Designing a minibinder against a 2Fe-2S cluster-binding protein

Let us begin with a cysteine. It lies in a loop, between a methionine and a serine, on our target, a 2Fe-2S iron-sulfur cluster-binding protein from Pseudomonadota. Facing it is a helical minibinder of 87 residues.

Here is the target: PAPVAPDAPPAHMASLIVDGKRREVPVAEGEAIVDAALRAGLDLPFACKGGMCSTCRAKVVEGTVEMAVNYALEPWELKAGYVLTCQARPTSSTVVIDYDQV

And here is the starting binder: SKMEKIVKKLIKELLKLLDKYKDKELKKLLEFIARSFKDYAKLGKDFEFAELIFIVMSAYLKEPKARKEFYKIERRTWKELKRAERQ

Backbone model:
């Protein structure tokens, strides 16, 4: 779900670490991190966008997220903090996502 | 083409990975899927074929160390494909 019309500010901020660079991306309530990044002009790794592959995988190093679906990551990978960013929506006001940890 | 060479490299690296971890069943599946790559390449669907491979590997490769090696190959391959796609 997208944010409500013009008086609904972005609910979350995602700090994305990609290739050693840190970028700040506002994420609307219910918006997947990859989608928010693409809207902001960032080129993040993804392929299927369906939770079936691991291409969009990244580590949540601060904050919390919720994934709509996950067919690719194993339980121990989730425990280690990995998520599929094409399916992940922040549930905390800020999140830090690290794409450089495989 | 550059993209075709990148996908051939991906398949070769993954077959070696599956041999290393003695995953005979997934190796057979990957070999079966790889037989169709020539047709995908003729249609210009090299990236879509890599996506299929990523899906299959993500779903069926279970050994934790093998999965970490796969993730490195996956991310490198994605970057190479995106670079080649722009040319």
């Amino acid at each position: 779900p997208a944010p409500v019309a013009p008086d609904a500010p972005p609910a979350h901020m995602a700090s994305l670490i990609v290739d050693g660079k840190r970028r700040e991306v506002p994420v609307a309530e219910g918006e997947a991190i990859v989608d928010a990044a693409l809207r902001a002009g960032l080129d993040l790794p993804f392929a299927c966008k369906g939770g079936m592959c691991s291409t969009c995988r990244a580590k949540v190093v601060e904050g919390t997220v919720e994934m709509a679906v996950n067919y690719a990551l194993e339980p121990w990978e989730l425990k280690a903090g990995y998520v599929l960013t094409c399916q992940a929506r922040p549930t905390s006001s800020t999140v830090v996502i690290d794409y450089d940890q495989v | 083409s550059k993209m075709e060479k990148i996908v051939k490299k991906l398949i070769k690296e993954l077959l070696k990975l599956l041999d290393k971890y003695k995953d005979k069943e997934l190796k057979k599946l990957l070999e079966f899927i790889a037989r169709s790559f020539k047709d995908y390449a003729k249609l210009g669907k090299d990236f879509e074929f890599a996506e299929l491979i990523f899906i299959v590997m993500s779903a069926y490769l279970k050994e934790p160390k093998a999965r970490k090696e796969f993730y490195k190959i996956e991310r490198r391959t994605w970057k190479e494909l995106k670079r080649a796609e722009r040319q």

Our cysteine is target C53, in the loop stretch running from D43 to T55. Nearby, the target presents the acidic E74 and E77. The binder meets this surface with its third and fourth helices and the loop between them. Every structure and effect we discuss is a model's prediction, untested by experiment. We compare each mutant with the parent sequence, meaning the best design up to that point.

Mutant 1. We start with E74Q in the binder's fourth helix, where the glutamate rests against target S54 and T55 and hydrogen-bonds to both. Computationally, this mutant binds more favorably than the parent sequence, and we keep it. The glutamine still bonds to both residues and adds a hydrogen bond to the backbone of target C53, while binder F54 and S58 also make new contacts with that cysteine. An amide can donate as well as accept hydrogen bonds, and it probably spares the cost of burying a charge against this loop.

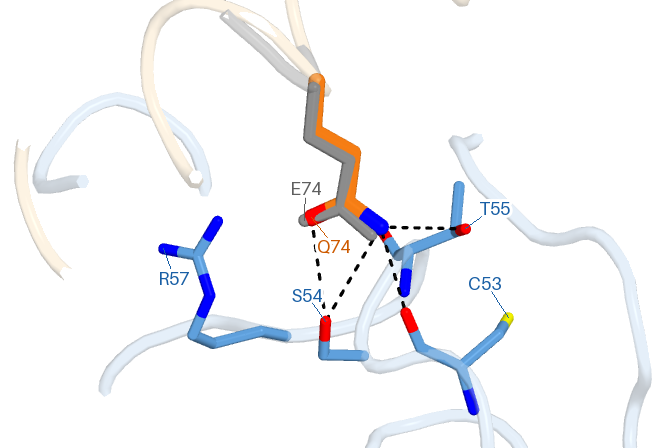
E74Q beside target C53, S54, T55 and R57, with the old side chain gray, the new one orange and target residues blue. These views use one predicted model apiece and draw its polar contacts as dashes; a bond that most other predictions lack is treated as absent in the text.

Mutant 2. Next is E51T, in the third helix. This glutamate lies against target A47 and C48 and hydrogen-bonds to the C48 backbone. With E51T, the binder appears in the model to bind more tightly, so the substitution joins the parent sequence. Threonine gives up the hydrogen bond but touches both residues. A compact, neutral side chain may simply suit this largely nonpolar patch better than a carboxylate.

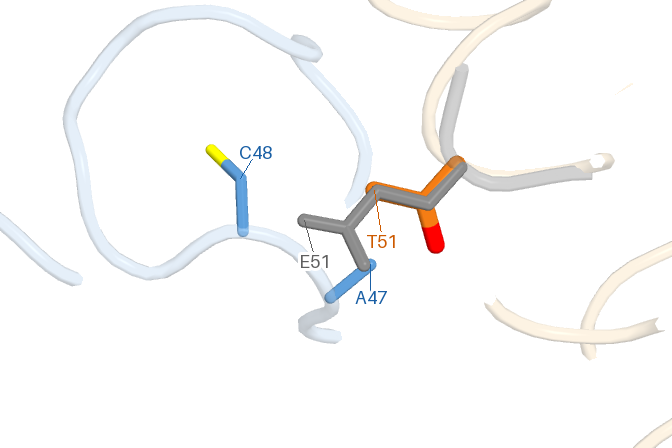
E51T with target A47 and C48.

Mutant 3. R35P replaces a second-helix arginine that has no lasting contact with the target. There is reason to expect that binding becomes neither stronger nor weaker, and the parent sequence stays. Proline makes no contact either. It tends to disrupt helices, but no penalty shows here.

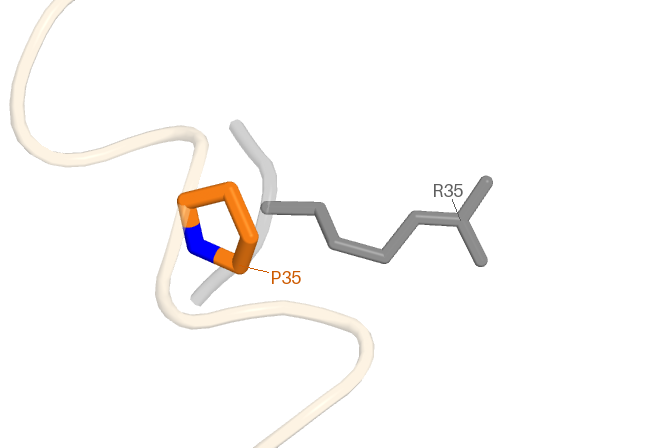
R35P, with no target residue near enough to draw.

Mutant 4. In the fourth helix we try K68R, where the lysine only grazes target V102. Probably, by the prediction, this leaves the binder holding just as tightly, and we retain lysine. The arginine finds no stable partner, so we seem to be exchanging positive charges at the margin of the site.

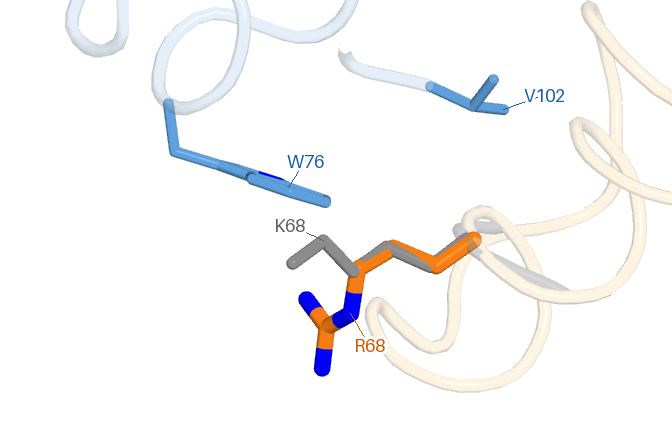
K68R near target W76 and V102.

Mutant 5. F47W alters a third-helix phenylalanine that rests on target A47. When it enters the parent sequence, predicted binding holds steady, and phenylalanine stays. Tryptophan loses the contact with the alanine, which suggests that this contact contributes little.

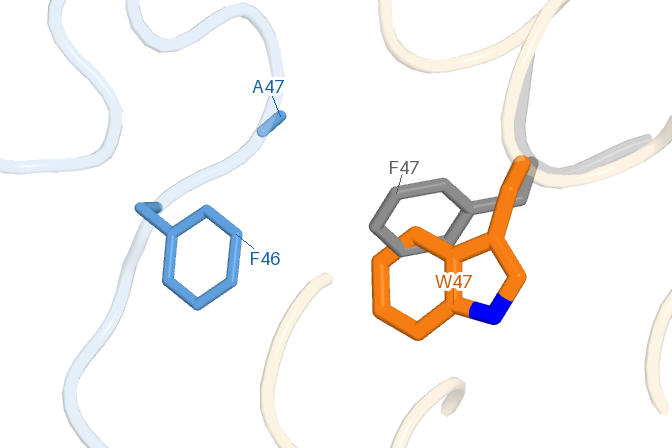
F47W near target F46 and A47.

Mutant 6. Now we have a pair, F32E/F54W. Binder F32, in the second helix, does not engage the target, while F54, in the third, leans on target C53. Computationally, the pair compares favorably with the parent sequence, and both substitutions carry forward. Binder E32 remains out of contact, and W54 lies against target A47 instead of the cysteine. Binder Y71 and Q74 settle against target S54, although Q74 loses its hydrogen bond to that serine. The larger ring may fill the space beside the loop better, but we cannot divide the credit between the substitutions.

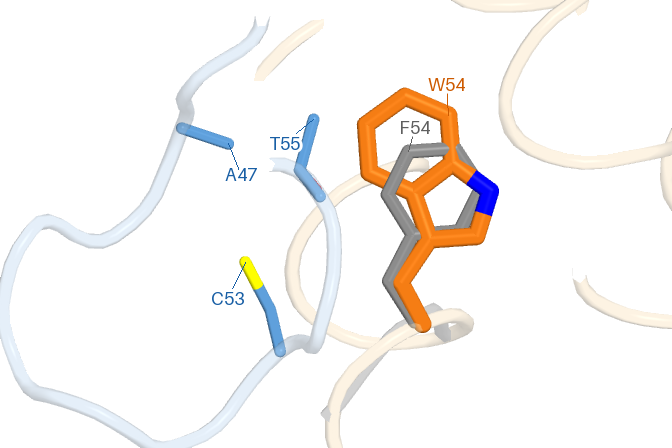
F54W with target A47, C53 and T55.

Mutant 7. L43N changes a second-helix leucine with no regular partner on the target. The modelled binder appears to bind just as tightly, and we keep leucine. Asparagine also stays clear of the target, which probably explains why the added polarity matters so little.

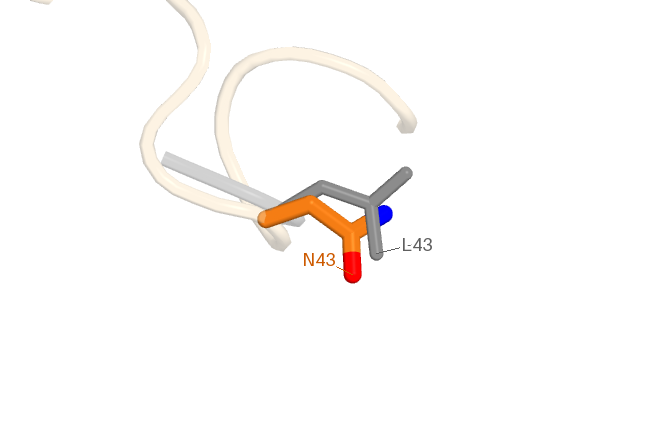
L43N, with no target residue within drawing range.

Mutant 8. We return to R35P in the updated parent sequence, where the arginine still sits away from the interface. We can expect binding to be neither stronger nor weaker, so the substitution is set aside. Proline again touches nothing on the target. Elsewhere, binder R67 gains a salt bridge to target E74, with no evident benefit.

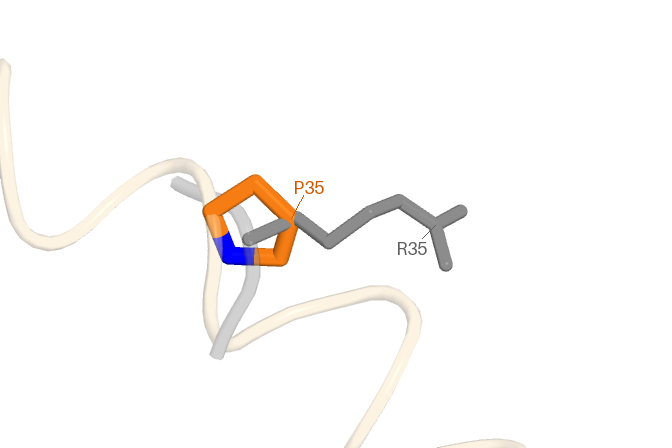
R35P in the updated parent sequence, with no target residue close enough to show.

Mutant 9. We also revisit K68R, with the lysine still brushing target V102. This probably leaves the modelled grip as it was, and the parent sequence stands. Arginine now brushes the valine too, and so faint a contact seems unable to distinguish the two side chains.

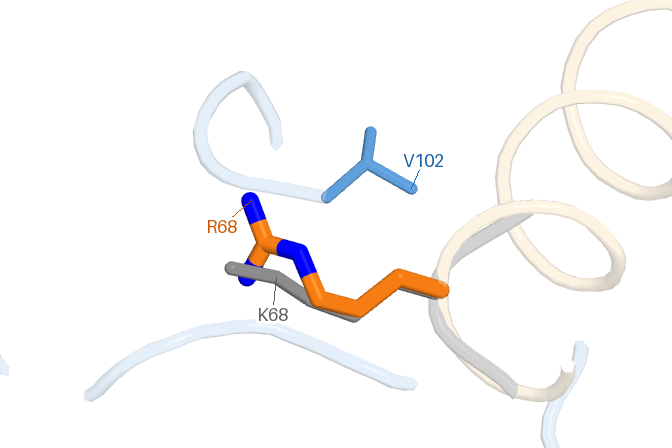
K68R beside target V102.

Mutant 10. S36T adds a methyl group to a second-helix serine that makes no sustained target contact. When we introduce it, computed binding holds steady, and serine remains. Threonine does not engage the target either, so the methyl presumably has nothing to add.

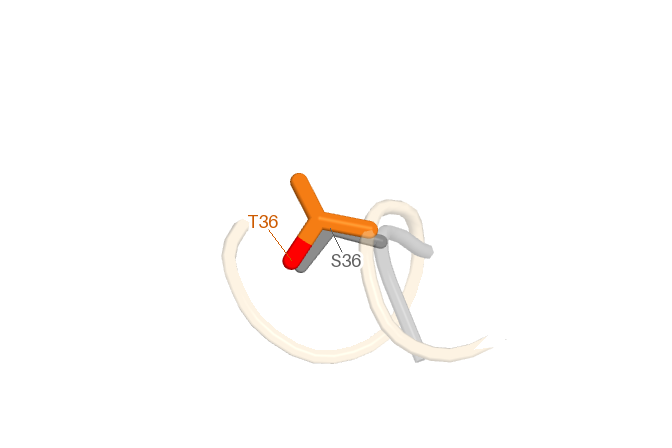
S36T, with no target residue nearby to display.

Mutant 11. S58N takes us to the third helix. The serine nestles against target C53 and A72, hydrogen-bonding to the C53 backbone and to S54. Computationally, this mutant binds less favorably than the parent sequence, and we drop it. Asparagine reproduces those contacts, but binder R67 no longer lies against target E77, nor binder Q74 against target S54. Perhaps the extra bulk in a snug spot nudges the neighboring helix away.

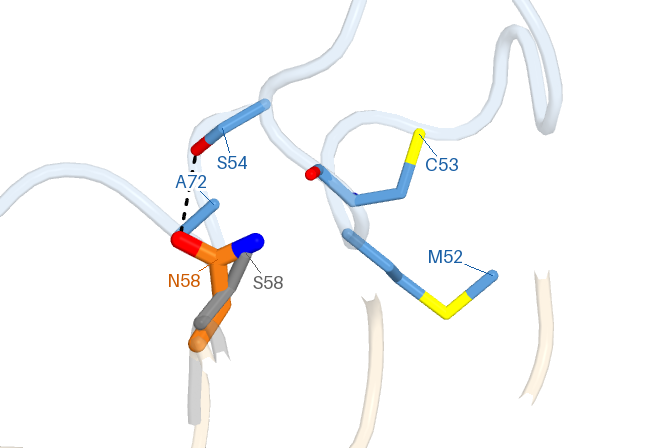
S58N among target M52, C53, S54 and A72.

Mutant 12. Consider F47V/Q74I. Binder F47 rests on target A47, while Q74 lies against target S54 and T55 and hydrogen-bonds to T55 and the C53 backbone. With this pair, the binder appears in the model to bind far less tightly, and neither substitution is kept. Valine loses the alanine contact. Isoleucine still touches the serine and threonine, but its side chain cannot hydrogen-bond, and binder R75 also loses its bond to the target T55 backbone. New contacts from binder W78 and K82 to target D43 do not compensate. Since F47W lost the alanine contact harmlessly, we suspect Q74I, though it is never tested alone.

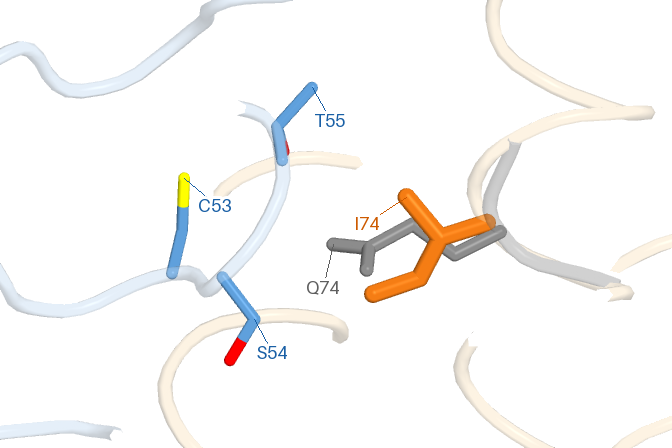
Q74I with target C53, S54 and T55.

Mutant 13. I55Y replaces a third-helix isoleucine that sits against target M52 and C53. There is reason to expect weaker binding, so isoleucine stays. Tyrosine touches the same residues, but binder Y71 and Q74 lose their close packing on target S54. Hydrogen bonds appear from binder Q74 to that serine and from binder K68 to the target V102 backbone, evidently without making up the loss. The ring may be too large for the helices to seat as before.

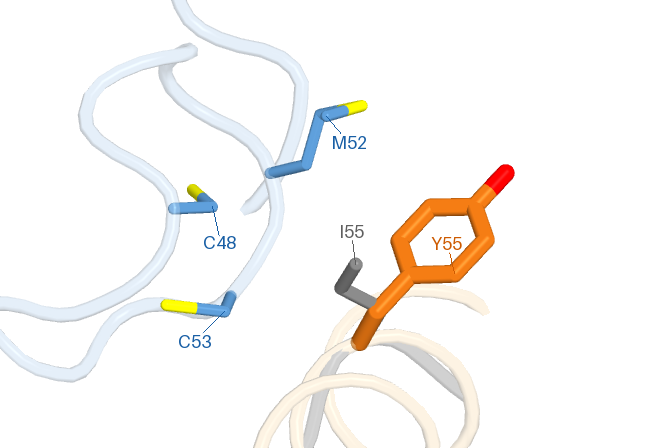
I55Y beside target C48, M52 and C53.

Mutant 14. R67E reverses a charge in the fourth helix. The arginine hydrogen-bonds to the backbone of target A72, lies along target E74 and E77, and forms a salt bridge with E77. The prediction is that this probably leaves the binder holding far less tightly, and we retain arginine. The new glutamate loses those interactions and faces both target carboxylates, while binder S58, K72 and Q74 each lose some packing. Attraction has most likely become repulsion, loosening the surrounding interface.

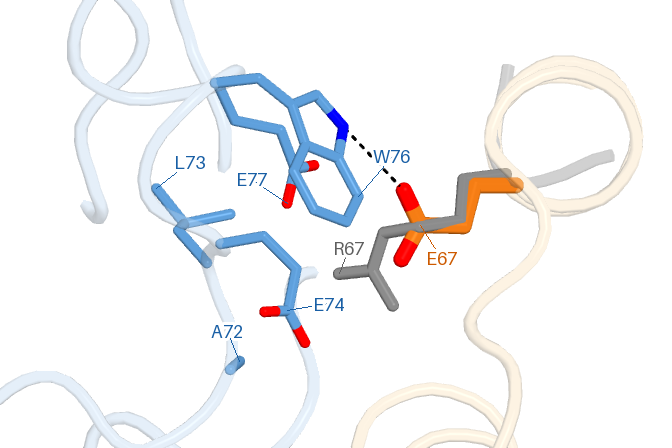
R67E with target A72, L73, E74, W76 and E77.

Mutant 15. P64K changes a fourth-helix proline that rests on target W76. With lysine introduced, predicted binding holds steady, and the parent sequence is unchanged. Lysine lies on the same tryptophan, its hydrocarbon stem plausibly standing in for the proline ring.

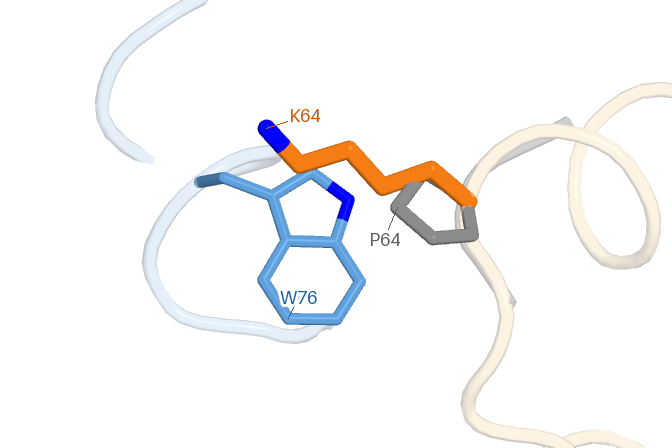
P64K against target W76.

Mutant 16. In K72L, the fourth-helix lysine being replaced lies against target V102. Computationally, the mutant binds comparably to the parent sequence, and we stay with lysine. Leucine preserves the contact, and binder R67 gains a salt bridge to target E74. The valine seems content with either side chain's nonpolar surface.

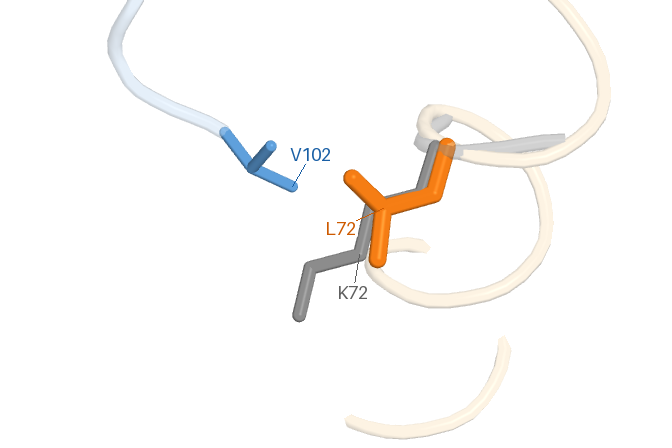
K72L against target V102.

Mutant 17. R75W replaces a fourth-helix arginine that rests on target P45 and hydrogen-bonds to the backbones of target T55, R57 and Y99. With R75W, the modelled binder appears to bind far less tightly, and we discard it. Tryptophan abandons all those partners for target V18, and binder Y71 and Q74 no longer pack against target S54, despite a regained hydrogen bond from Q74. A rigid indole probably cannot replace a flexible arginine that donates hydrogen bonds in several directions.

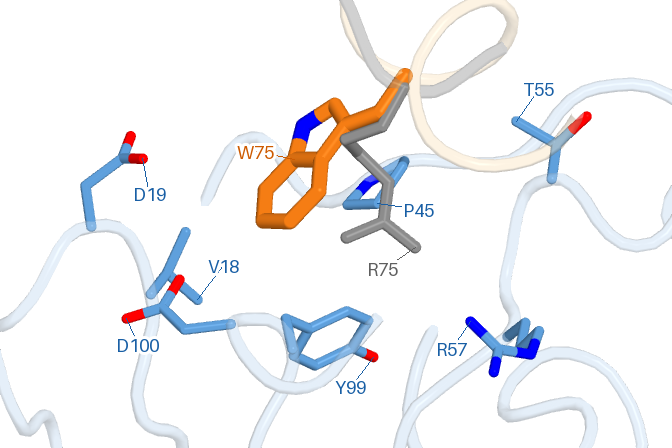
R75W among target V18, D19, P45, T55, R57, Y99 and D100.

Our best design is therefore mutant 6, carrying F32E/E51T/F54W/E74Q. It is predicted to bind much better than the starting binder, with a confidently modelled interface.

Its sequence is: SKMEKIVKKLIKELLKLLDKYKDKELKKLLEEIARSFKDYAKLGKDFEFATLIWIVMSAYLKEPKARKEFYKIQRRTWKELKRAERQ

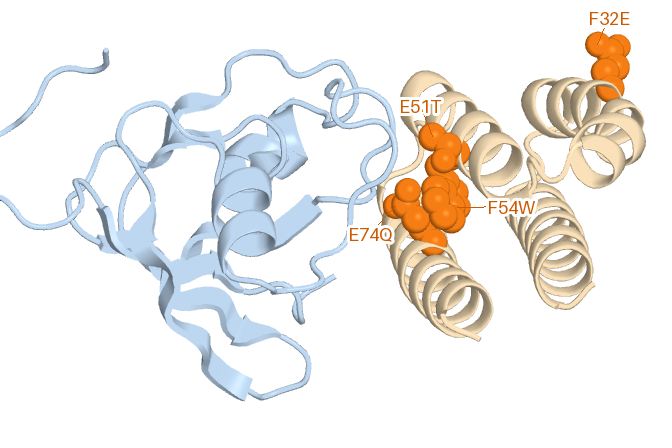
The final complex, with the target pale blue, the binder pale orange and side chains that differ from the start as orange spheres.

So what does this target want? The predictions favor arginine at binder position 67, facing the target's acidic E74 and E77, and at 75, bonding to the target backbone. Against the target's C53 to T55 loop, they favor a neutral, hydrogen-bonding glutamine at 74 and a small serine at 58. Along the third helix, they favor compact threonine at 51, isoleucine at 55 and tryptophan at 54, the last judged only together with F32E.

Binder Y71 and W78 add aromatic packing, and K62 and K79 pair with target E74 and D19, though none of these is varied here. Binder positions 64, 68 and 72 tolerate the substitutions tried, as do 35, 36 and 43, away from the target. The predictions argue against a negative charge at 67, added bulk at 55 or 58, an aromatic ring in place of R75 and, less certainly, a purely nonpolar side chain at 74.